# Mutating a minibinder against a Segatella copri RelE/ParE family toxin

The target is a type II toxin-antitoxin system RelE/ParE family toxin from Segatella copri.

Target sequence: MEIKITWSTLAKQQLKDIGQYVADNFGERTANKSLERIVKKVNSLYVFPESGSFDKKYSTDSYTVRHLTIHPNVVYYIQFANQITIMAVAHEKQSPQTVSSMITRFIEHHTK

Starting binder sequence: MSKYGKEFAKTINDILEYGEKRFNEIREKGGLTGEEKQEEIKKVLRELKKLLAKKLEEAFKKAPQSEHMSLYLQYIDGVQEAERLVSN

The predicted pose of the binder on its target:
Amino acid sequence: MEIKITWSTLAKQQLKDIGQYVADNFGERTANKSLERIVKKVNSLYVFPESGSFDKKYSTDSYTVRHLTIHPNVVYYIQFANQITIMAVAHEKQSPQTVSSMITRFIEHHTK
Amino acid sequence: MSKYGKEFAKTINDILEYGEKRFNEIREKGGLTGEEKQEEIKKVLRELKKLLAKKLEEAFKKAPQSEHMSLYLQYIDGVQEAERLVSN
């Protein structure tokens, strides 16, 4: 079956916020390149859906949670069969508590 | 929305309308099994994704750097909508 990728509302907002932050501090060209790197890395999941690092803490027999690192950002995604959802795009230095909250809130609201 | 965003939105909508017509034609076609119809639909979806990506690159060439982030977001939404059209 073909891989499908959906971006959560939170992840799209985080991508926008990252772009705005980088544009404000380092210029629009740098921001666009940063966004391009993130989006291209996520799109590689169409071919290599299991290429992210496995997050055993959040994974079950029914779905897997993984993350991709695109320094300084980390993309967290969940895979259920052929469906991938990009749950969050965080900074690599965000607290583990904040990351955990974003992932567990998404899972609680979108899985049974 | 800027003139670049409006132009790209129209391009995305045209691609999605084309895709929807193609999906409906395949679904209504006689002489194909359900498996054959699914395979043809997958081929069309891959075509749409390639076309969306190509049109994004073309839009980048026309648009100033300040517009590129919003065009990326429109592209992401367009791909999601194309995928929704083939699924339930």

All structures and binding outcomes described here are computed predictions, not laboratory measurements.

## Round 1: Q65I

The predicted effect of Q65I is to weaken binding relative to the parent, the best design so far and for now the starting sequence. Q65, on binder helix 3, hydrogen-bonds with target N32 through both backbone and side chain. Isoleucine has no polar side-chain group, which may explain the loss, although the mutant cannot be placed reliably on the target.

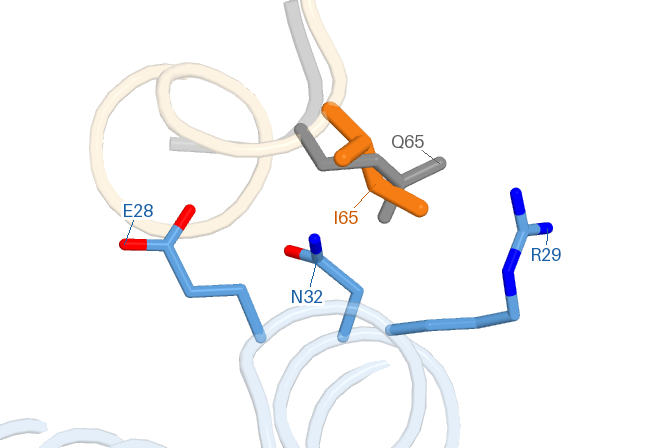
Q65I near target E28, R29 and N32, with the old side chain in gray, the new one in orange and target residues in blue. Throughout, dashed lines are the polar contacts of just the one model drawn; the text goes by what most predictions agree on, which may be fewer bonds.

## Round 2: Q80S

With Q80S in place, predicted binding falls. Farther along binder helix 3, Q80 rests against target T6 and hydrogen-bonds to the backbone of target W7. The mutant's placement is uncertain, but serine, though polar, is probably too short to reach the same partner.

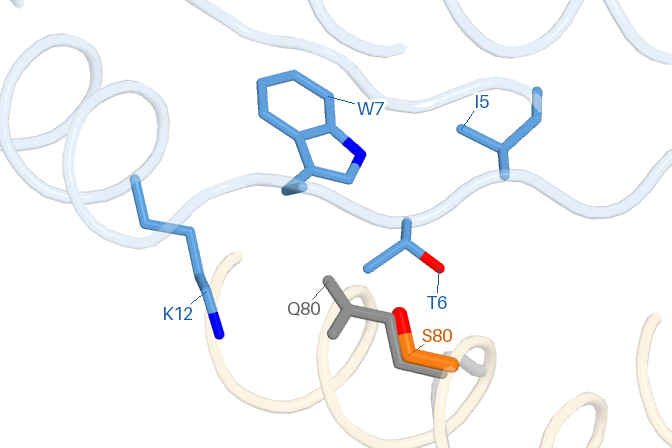
Q80S beside target I5, T6, W7 and K12.

## Round 3: L73K

L73K in the binder is predicted to weaken binding greatly. The parent's L73, on helix 3, lies against target K16, whose long hydrocarbon stem suits a nonpolar neighbor. No dependable arrangement emerges for the mutant, but a new positive charge near target K12 and K16 would plausibly be repelled.

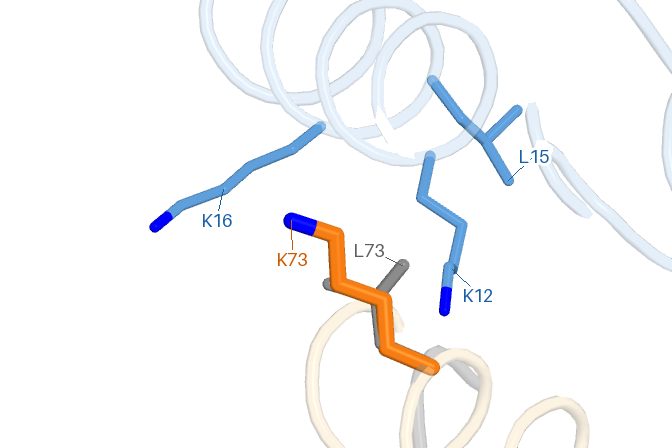
L73K laid onto the parent's pose, with target K12, L15 and K16.

## Round 4: L73W

The L73W mutant is expected to bind far less tightly than the parent. Tryptophan keeps the position hydrophobic, so avoiding charge is evidently not enough. Its rigid rings may not fit where leucine meets target K16, though the modelled complex is too uncertain to show a clash.

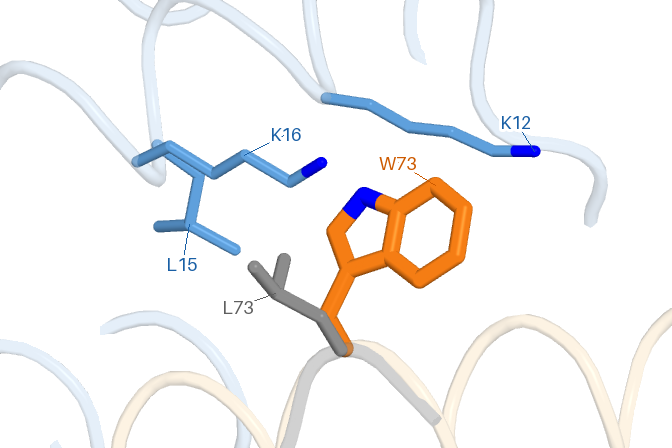
L73W next to target K12, L15 and K16.

## Round 5: K49I/M69S

What K49I/M69S does to predicted binding is weaken it sharply. In the parent, K49 on helix 2 leans on target Y46, while M69 on helix 3 lies across target K16, G19 and L35. Both replacements are shorter and could lose that packing, but the new contacts are unresolved and this round alone cannot divide the blame.

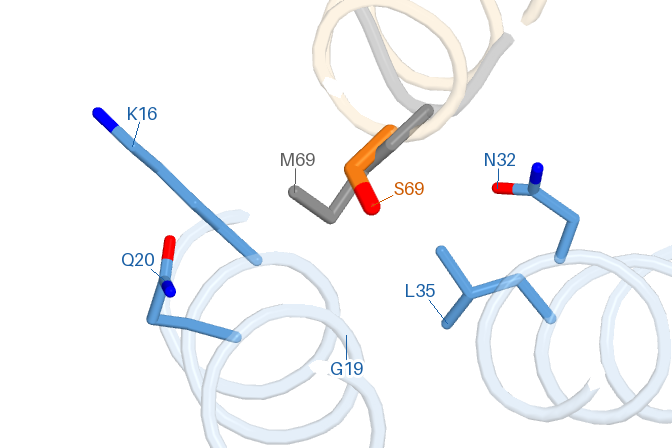
The M69S mutation of the pair, with target K16, G19, Q20, N32 and L35.

## Round 6: M69S

With only M69S in place, computed binding drops. The mutant has no trustworthy pose, but serine probably cannot fill the space that methionine occupies over target G19, a residue without a side chain. The drop is smaller than in round 5, suggesting that K49I adds harm of its own, at least alongside M69S.

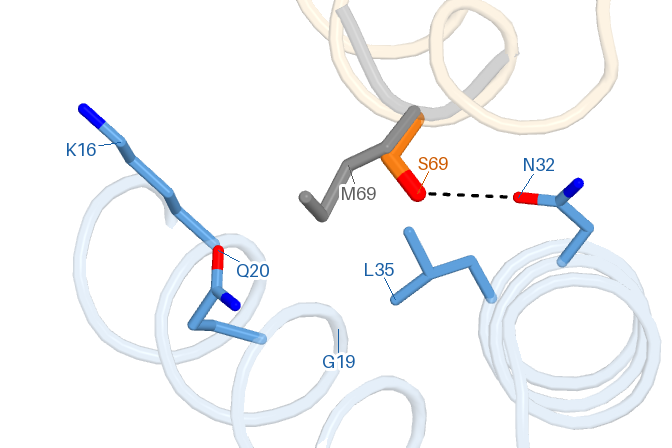
M69S among target K16, G19, Q20, N32 and L35.

## Round 7: L73I/V79F

L73I/V79F in the binder weakens modelled binding. Isoleucine branches closer to the backbone than leucine, which could spoil the fit against target K16. Binder V79, also on helix 3, only grazes target Y46, and phenylalanine adds considerable bulk there. Without a reliable structure of the mutant complex, either change could be responsible.

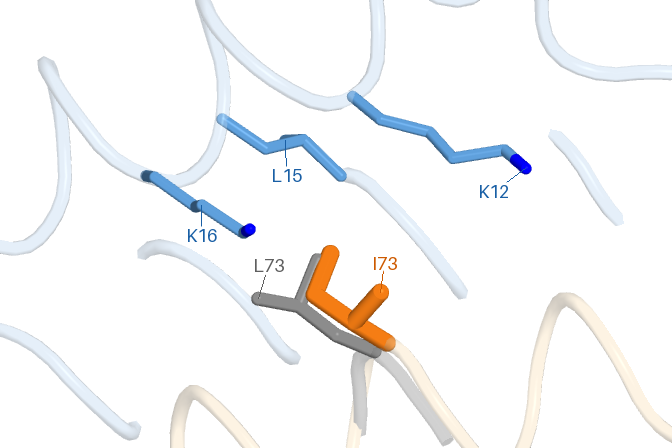
The L73I mutation of the pair, with target K12, L15 and K16.

## Round 8: Q65H/Q80H

The Q65H/Q80H mutant is predicted to hold the target much more weakly than the parent. The binder's glutamines hydrogen-bond to target N32 and the backbone of target W7, respectively. Histidine can form hydrogen bonds too, but its ring may present them at the wrong distance or angle. The new contacts are unclear, and neither mutation is isolated.

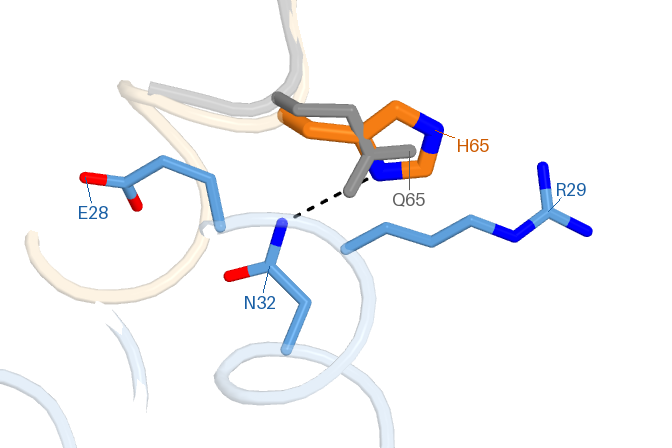
The Q65H mutation of the pair, with target E28, R29 and N32.

## Round 9: Q65E/M69G

The computed effect of Q65E/M69G is weaker binding. Glutamate keeps glutamine's shape beside target N32 but trades its hydrogen-bond donor for a negative charge. Glycine removes the side chain that covers target G19 and L35, and it tends to destabilize helices. Any of these could matter, since the mutant's placement remains unsettled.

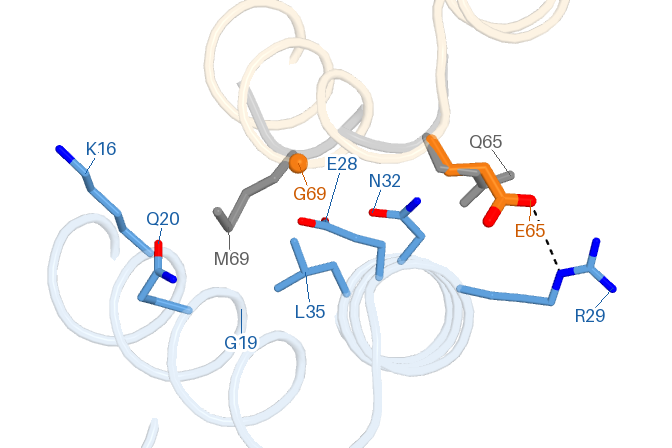
Q65E/M69G with target residues including K16, G19, R29, N32 and L35.

## Round 10: G34K/R46K

With G34K/R46K on binder helix 2, predicted binding declines. Position 34 makes no lasting contact with the target before or after. Binder R46 packs against target E2 and forms a salt bridge with it, whereas K46 has no steady partner. Losing that contact is the likelier cause, though G34K is not tested alone. Keeping a charge does not guarantee keeping an interaction.

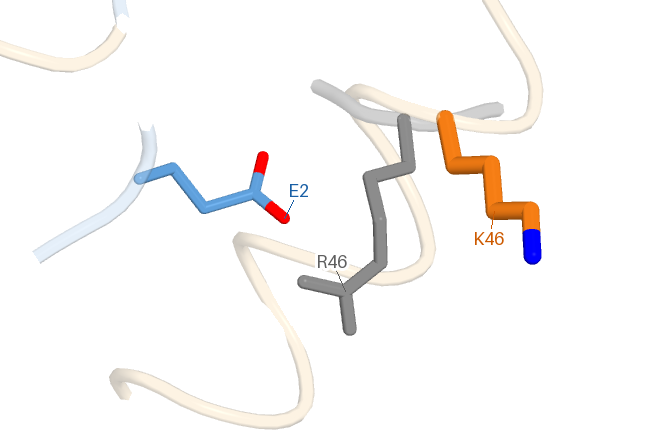
The R46K mutation of the pair, with target E2.

## Round 11: D77L

D77L in the binder is expected to weaken binding. D77, on helix 3, forms a salt bridge with target K12, which leucine cannot do. The lost charge pairing is a reasonable explanation, although the mutant's own binding geometry is uncertain.

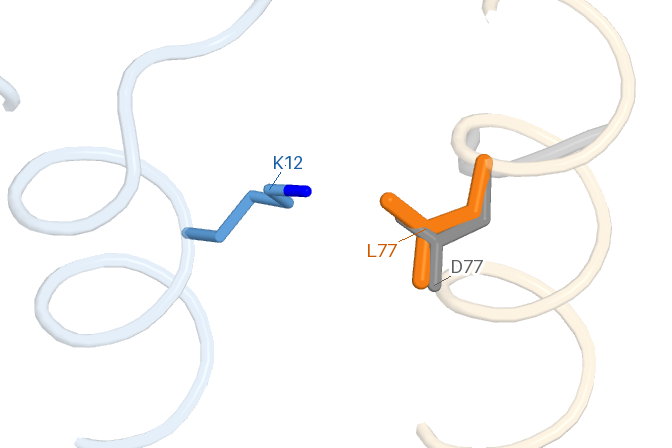
D77L laid onto the parent's pose, beside target K12.

## Round 12: Q80D

The Q80D mutant is predicted to bind far more weakly than the parent. Aspartate is shorter than glutamine and cannot donate a side-chain hydrogen bond, so it probably loses the link to the backbone of target W7. No reliable pose confirms this, but together with Q80S it suggests that both reach and bonding chemistry matter.

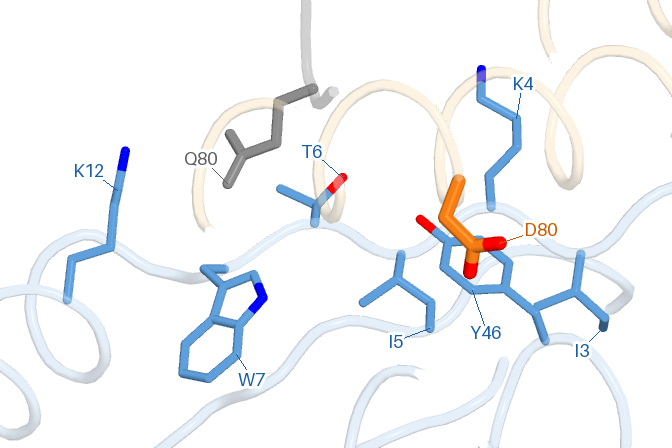
Q80D laid onto the parent's pose, with target residues including I5, T6, W7 and K12.

## Round 13: Q65R/I76L

What Q65R/I76L does to modelled binding is weaken it severely. Arginine brings a longer, charged group to the site facing target N32. Leucine reshapes position 76 on binder helix 3, where isoleucine sits against target W7. The mutant complex is poorly defined, so the cost cannot be assigned to either change.

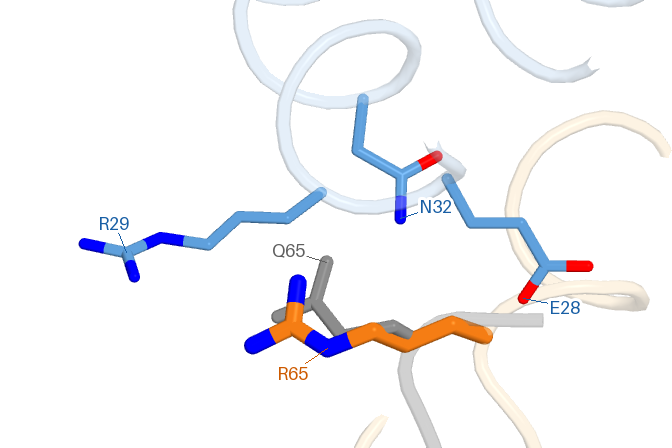
The Q65R mutation of the pair, with target E28, R29 and N32.

## Round 14: Y72I

With Y72I in place, predicted binding rises greatly. Y72, on binder helix 3, presses against target E36 and V39, while I72 only brushes these residues and target N32 and L35. Meanwhile, F60 on binder helix 2 gains packing against target E36.

One reading is that the bulky tyrosine holds the surfaces apart, and a compact hydrophobic residue lets its neighbors settle. A side chain can touch the target and still be a poor fit. Y72I is carried forward, replacing the starting sequence as the parent.

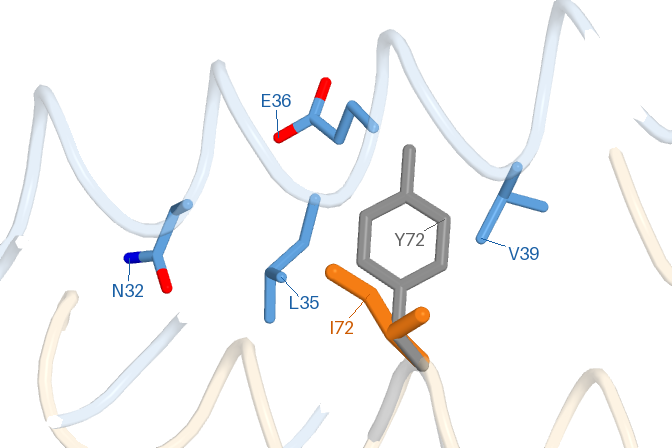
Y72I facing target N32, L35, E36 and V39.

## Round 15: Q65Y

Q65Y in the new parent greatly weakens computed binding. Like Q65 in this parent, tyrosine lies against target R29 and keeps the backbone hydrogen bond with target N32, but the side-chain bond to N32 disappears. This points to the glutamine amide as the useful feature, consistent with the earlier variants at this position.

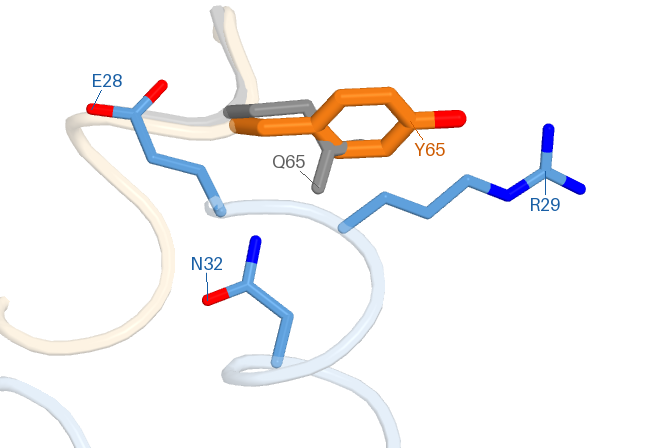
Q65Y near target E28, R29 and N32.

## Round 16: K42D/K49R

The K42D/K49R mutant is expected to bind more tightly than the parent. On binder helix 2, D42 keeps lysine's packing against target E2 and adds a hydrogen bond to its backbone. R49 retains the contact with target Y46 and also reaches E2, packing against it and forming a salt bridge. Elsewhere, binder Q38, L45 and V86 gain contacts with target M1, E2 and K4, respectively.

Aspartate is a good acceptor for a backbone NH, and arginine's broad charged tip pairs well with glutamate. Together they appear to secure the target's N-terminus, though neither can be credited alone. Both join Y72I in the parent.

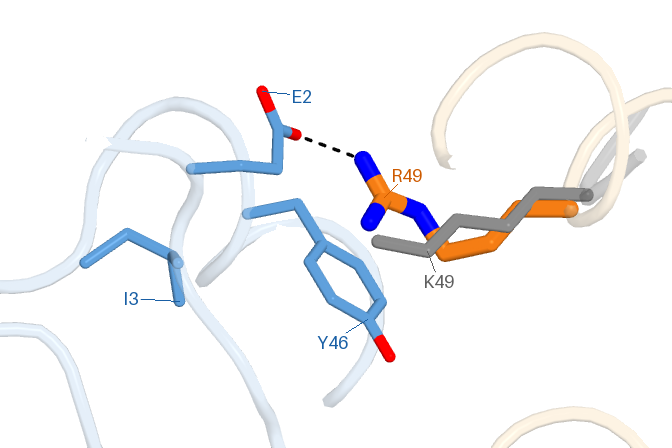
The K49R mutation of the pair, with target E2, I3 and Y46.

## Round 17: M69A/Q80Y

The predicted effect of M69A/Q80Y is a large loss of binding. Binder M69 covers target G19 and L35, whereas alanine only skims target N32 and L35. Binder Y80 still meets target T6 but lacks glutamine's hydrogen bond to the W7 backbone, and binder D42 loses its bond to the backbone of target E2.

Some shifts look helpful: binder Q65 bonds to the backbone of target R29, binder I72 settles against target L35, and binder E57 no longer sits close to the like-charged target E36. They apparently cannot offset the losses, to which either mutation may contribute.

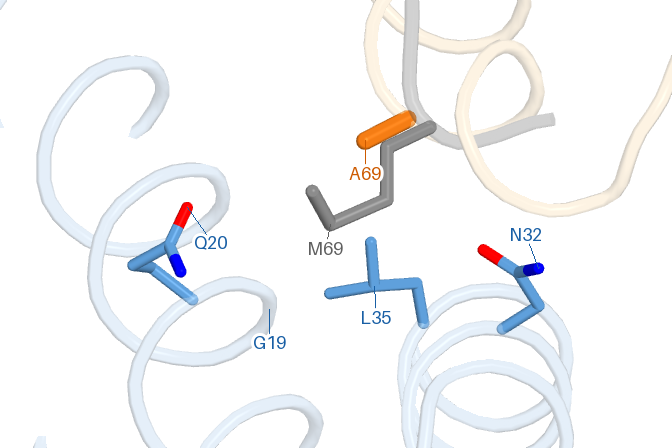
The M69A mutation of the pair, with target G19, Q20, N32 and L35.

## Round 18: R46I/I76M

With R46I/I76M in place, predicted binding stays about level. Binder I46 gives up the salt bridge to target E2 but, unlike the lysine of round 10, still packs against it. Binder M76 keeps the contact with target W7 and extends to target L15. A loss and a gain may cancel, or both changes may be nearly neutral. Neither is carried forward.

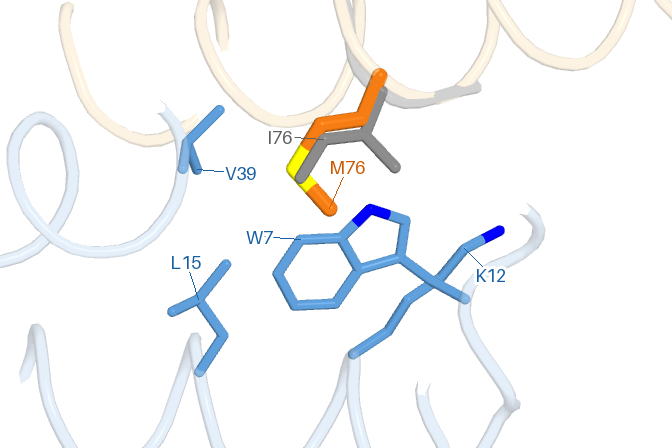
The I76M mutation of the pair, with target W7, K12, L15 and V39.

## The resulting design

The best design overall is K42D/K49R/Y72I, which is predicted to bind far better than the starting sequence and has a confidently modelled interface.

Final binder sequence: MSKYGKEFAKTINDILEYGEKRFNEIREKGGLTGEEKQEEIDKVLRELRKLLAKKLEEAFKKAPQSEHMSLILQYIDGVQEAERLVSN

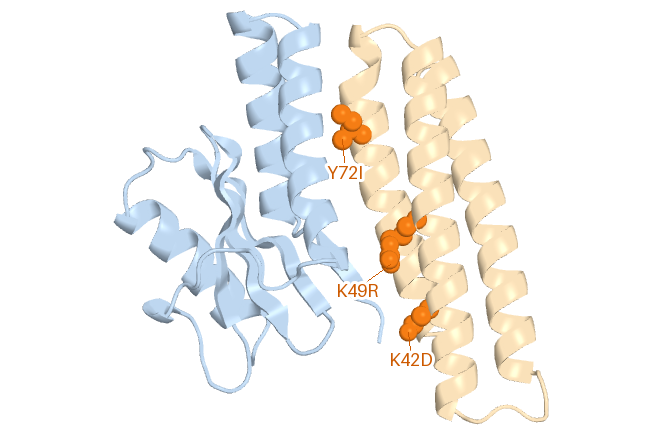
The whole final complex, with the target in pale blue, the binder in pale orange and the side chains changed by K42D/K49R/Y72I as orange spheres.

## What this target wants from a binder

The predictions favor a binder whose helix 3 presents a well-fitted nonpolar center: long, flexible M69 over target G19 and L35, L73 against target K16, and I76 against target W7, where methionine may also serve. At binder position 72 they strongly prefer compact isoleucine to tyrosine.

Around this center, they favor polar groups with the right reach. Binder Q65 bonds to target N32, Q80 to the backbone of target W7, and D77 pairs with target K12. Other contacts are modelled but untested by mutation: binder H68 with target N32, Y75 with target N43, E83 with target K4, I5 and Y46, and V86 and S87 with target K4.

On helix 2, the favored arrangement surrounds target E2. Binder D42 accepts a bond from its backbone, R49 pairs with its charge while resting on target Y46, and position 46 stays packed against it, perhaps without needing a salt bridge.

The predictions argue against replacing either of the binder's glutamines at 65 and 80, shrinking M69, placing positive charge or a large ring at 73, or removing the acid at 77. Isoleucine at 49 and lysine at 46 also look unfavorable, though both appear only in double mutants.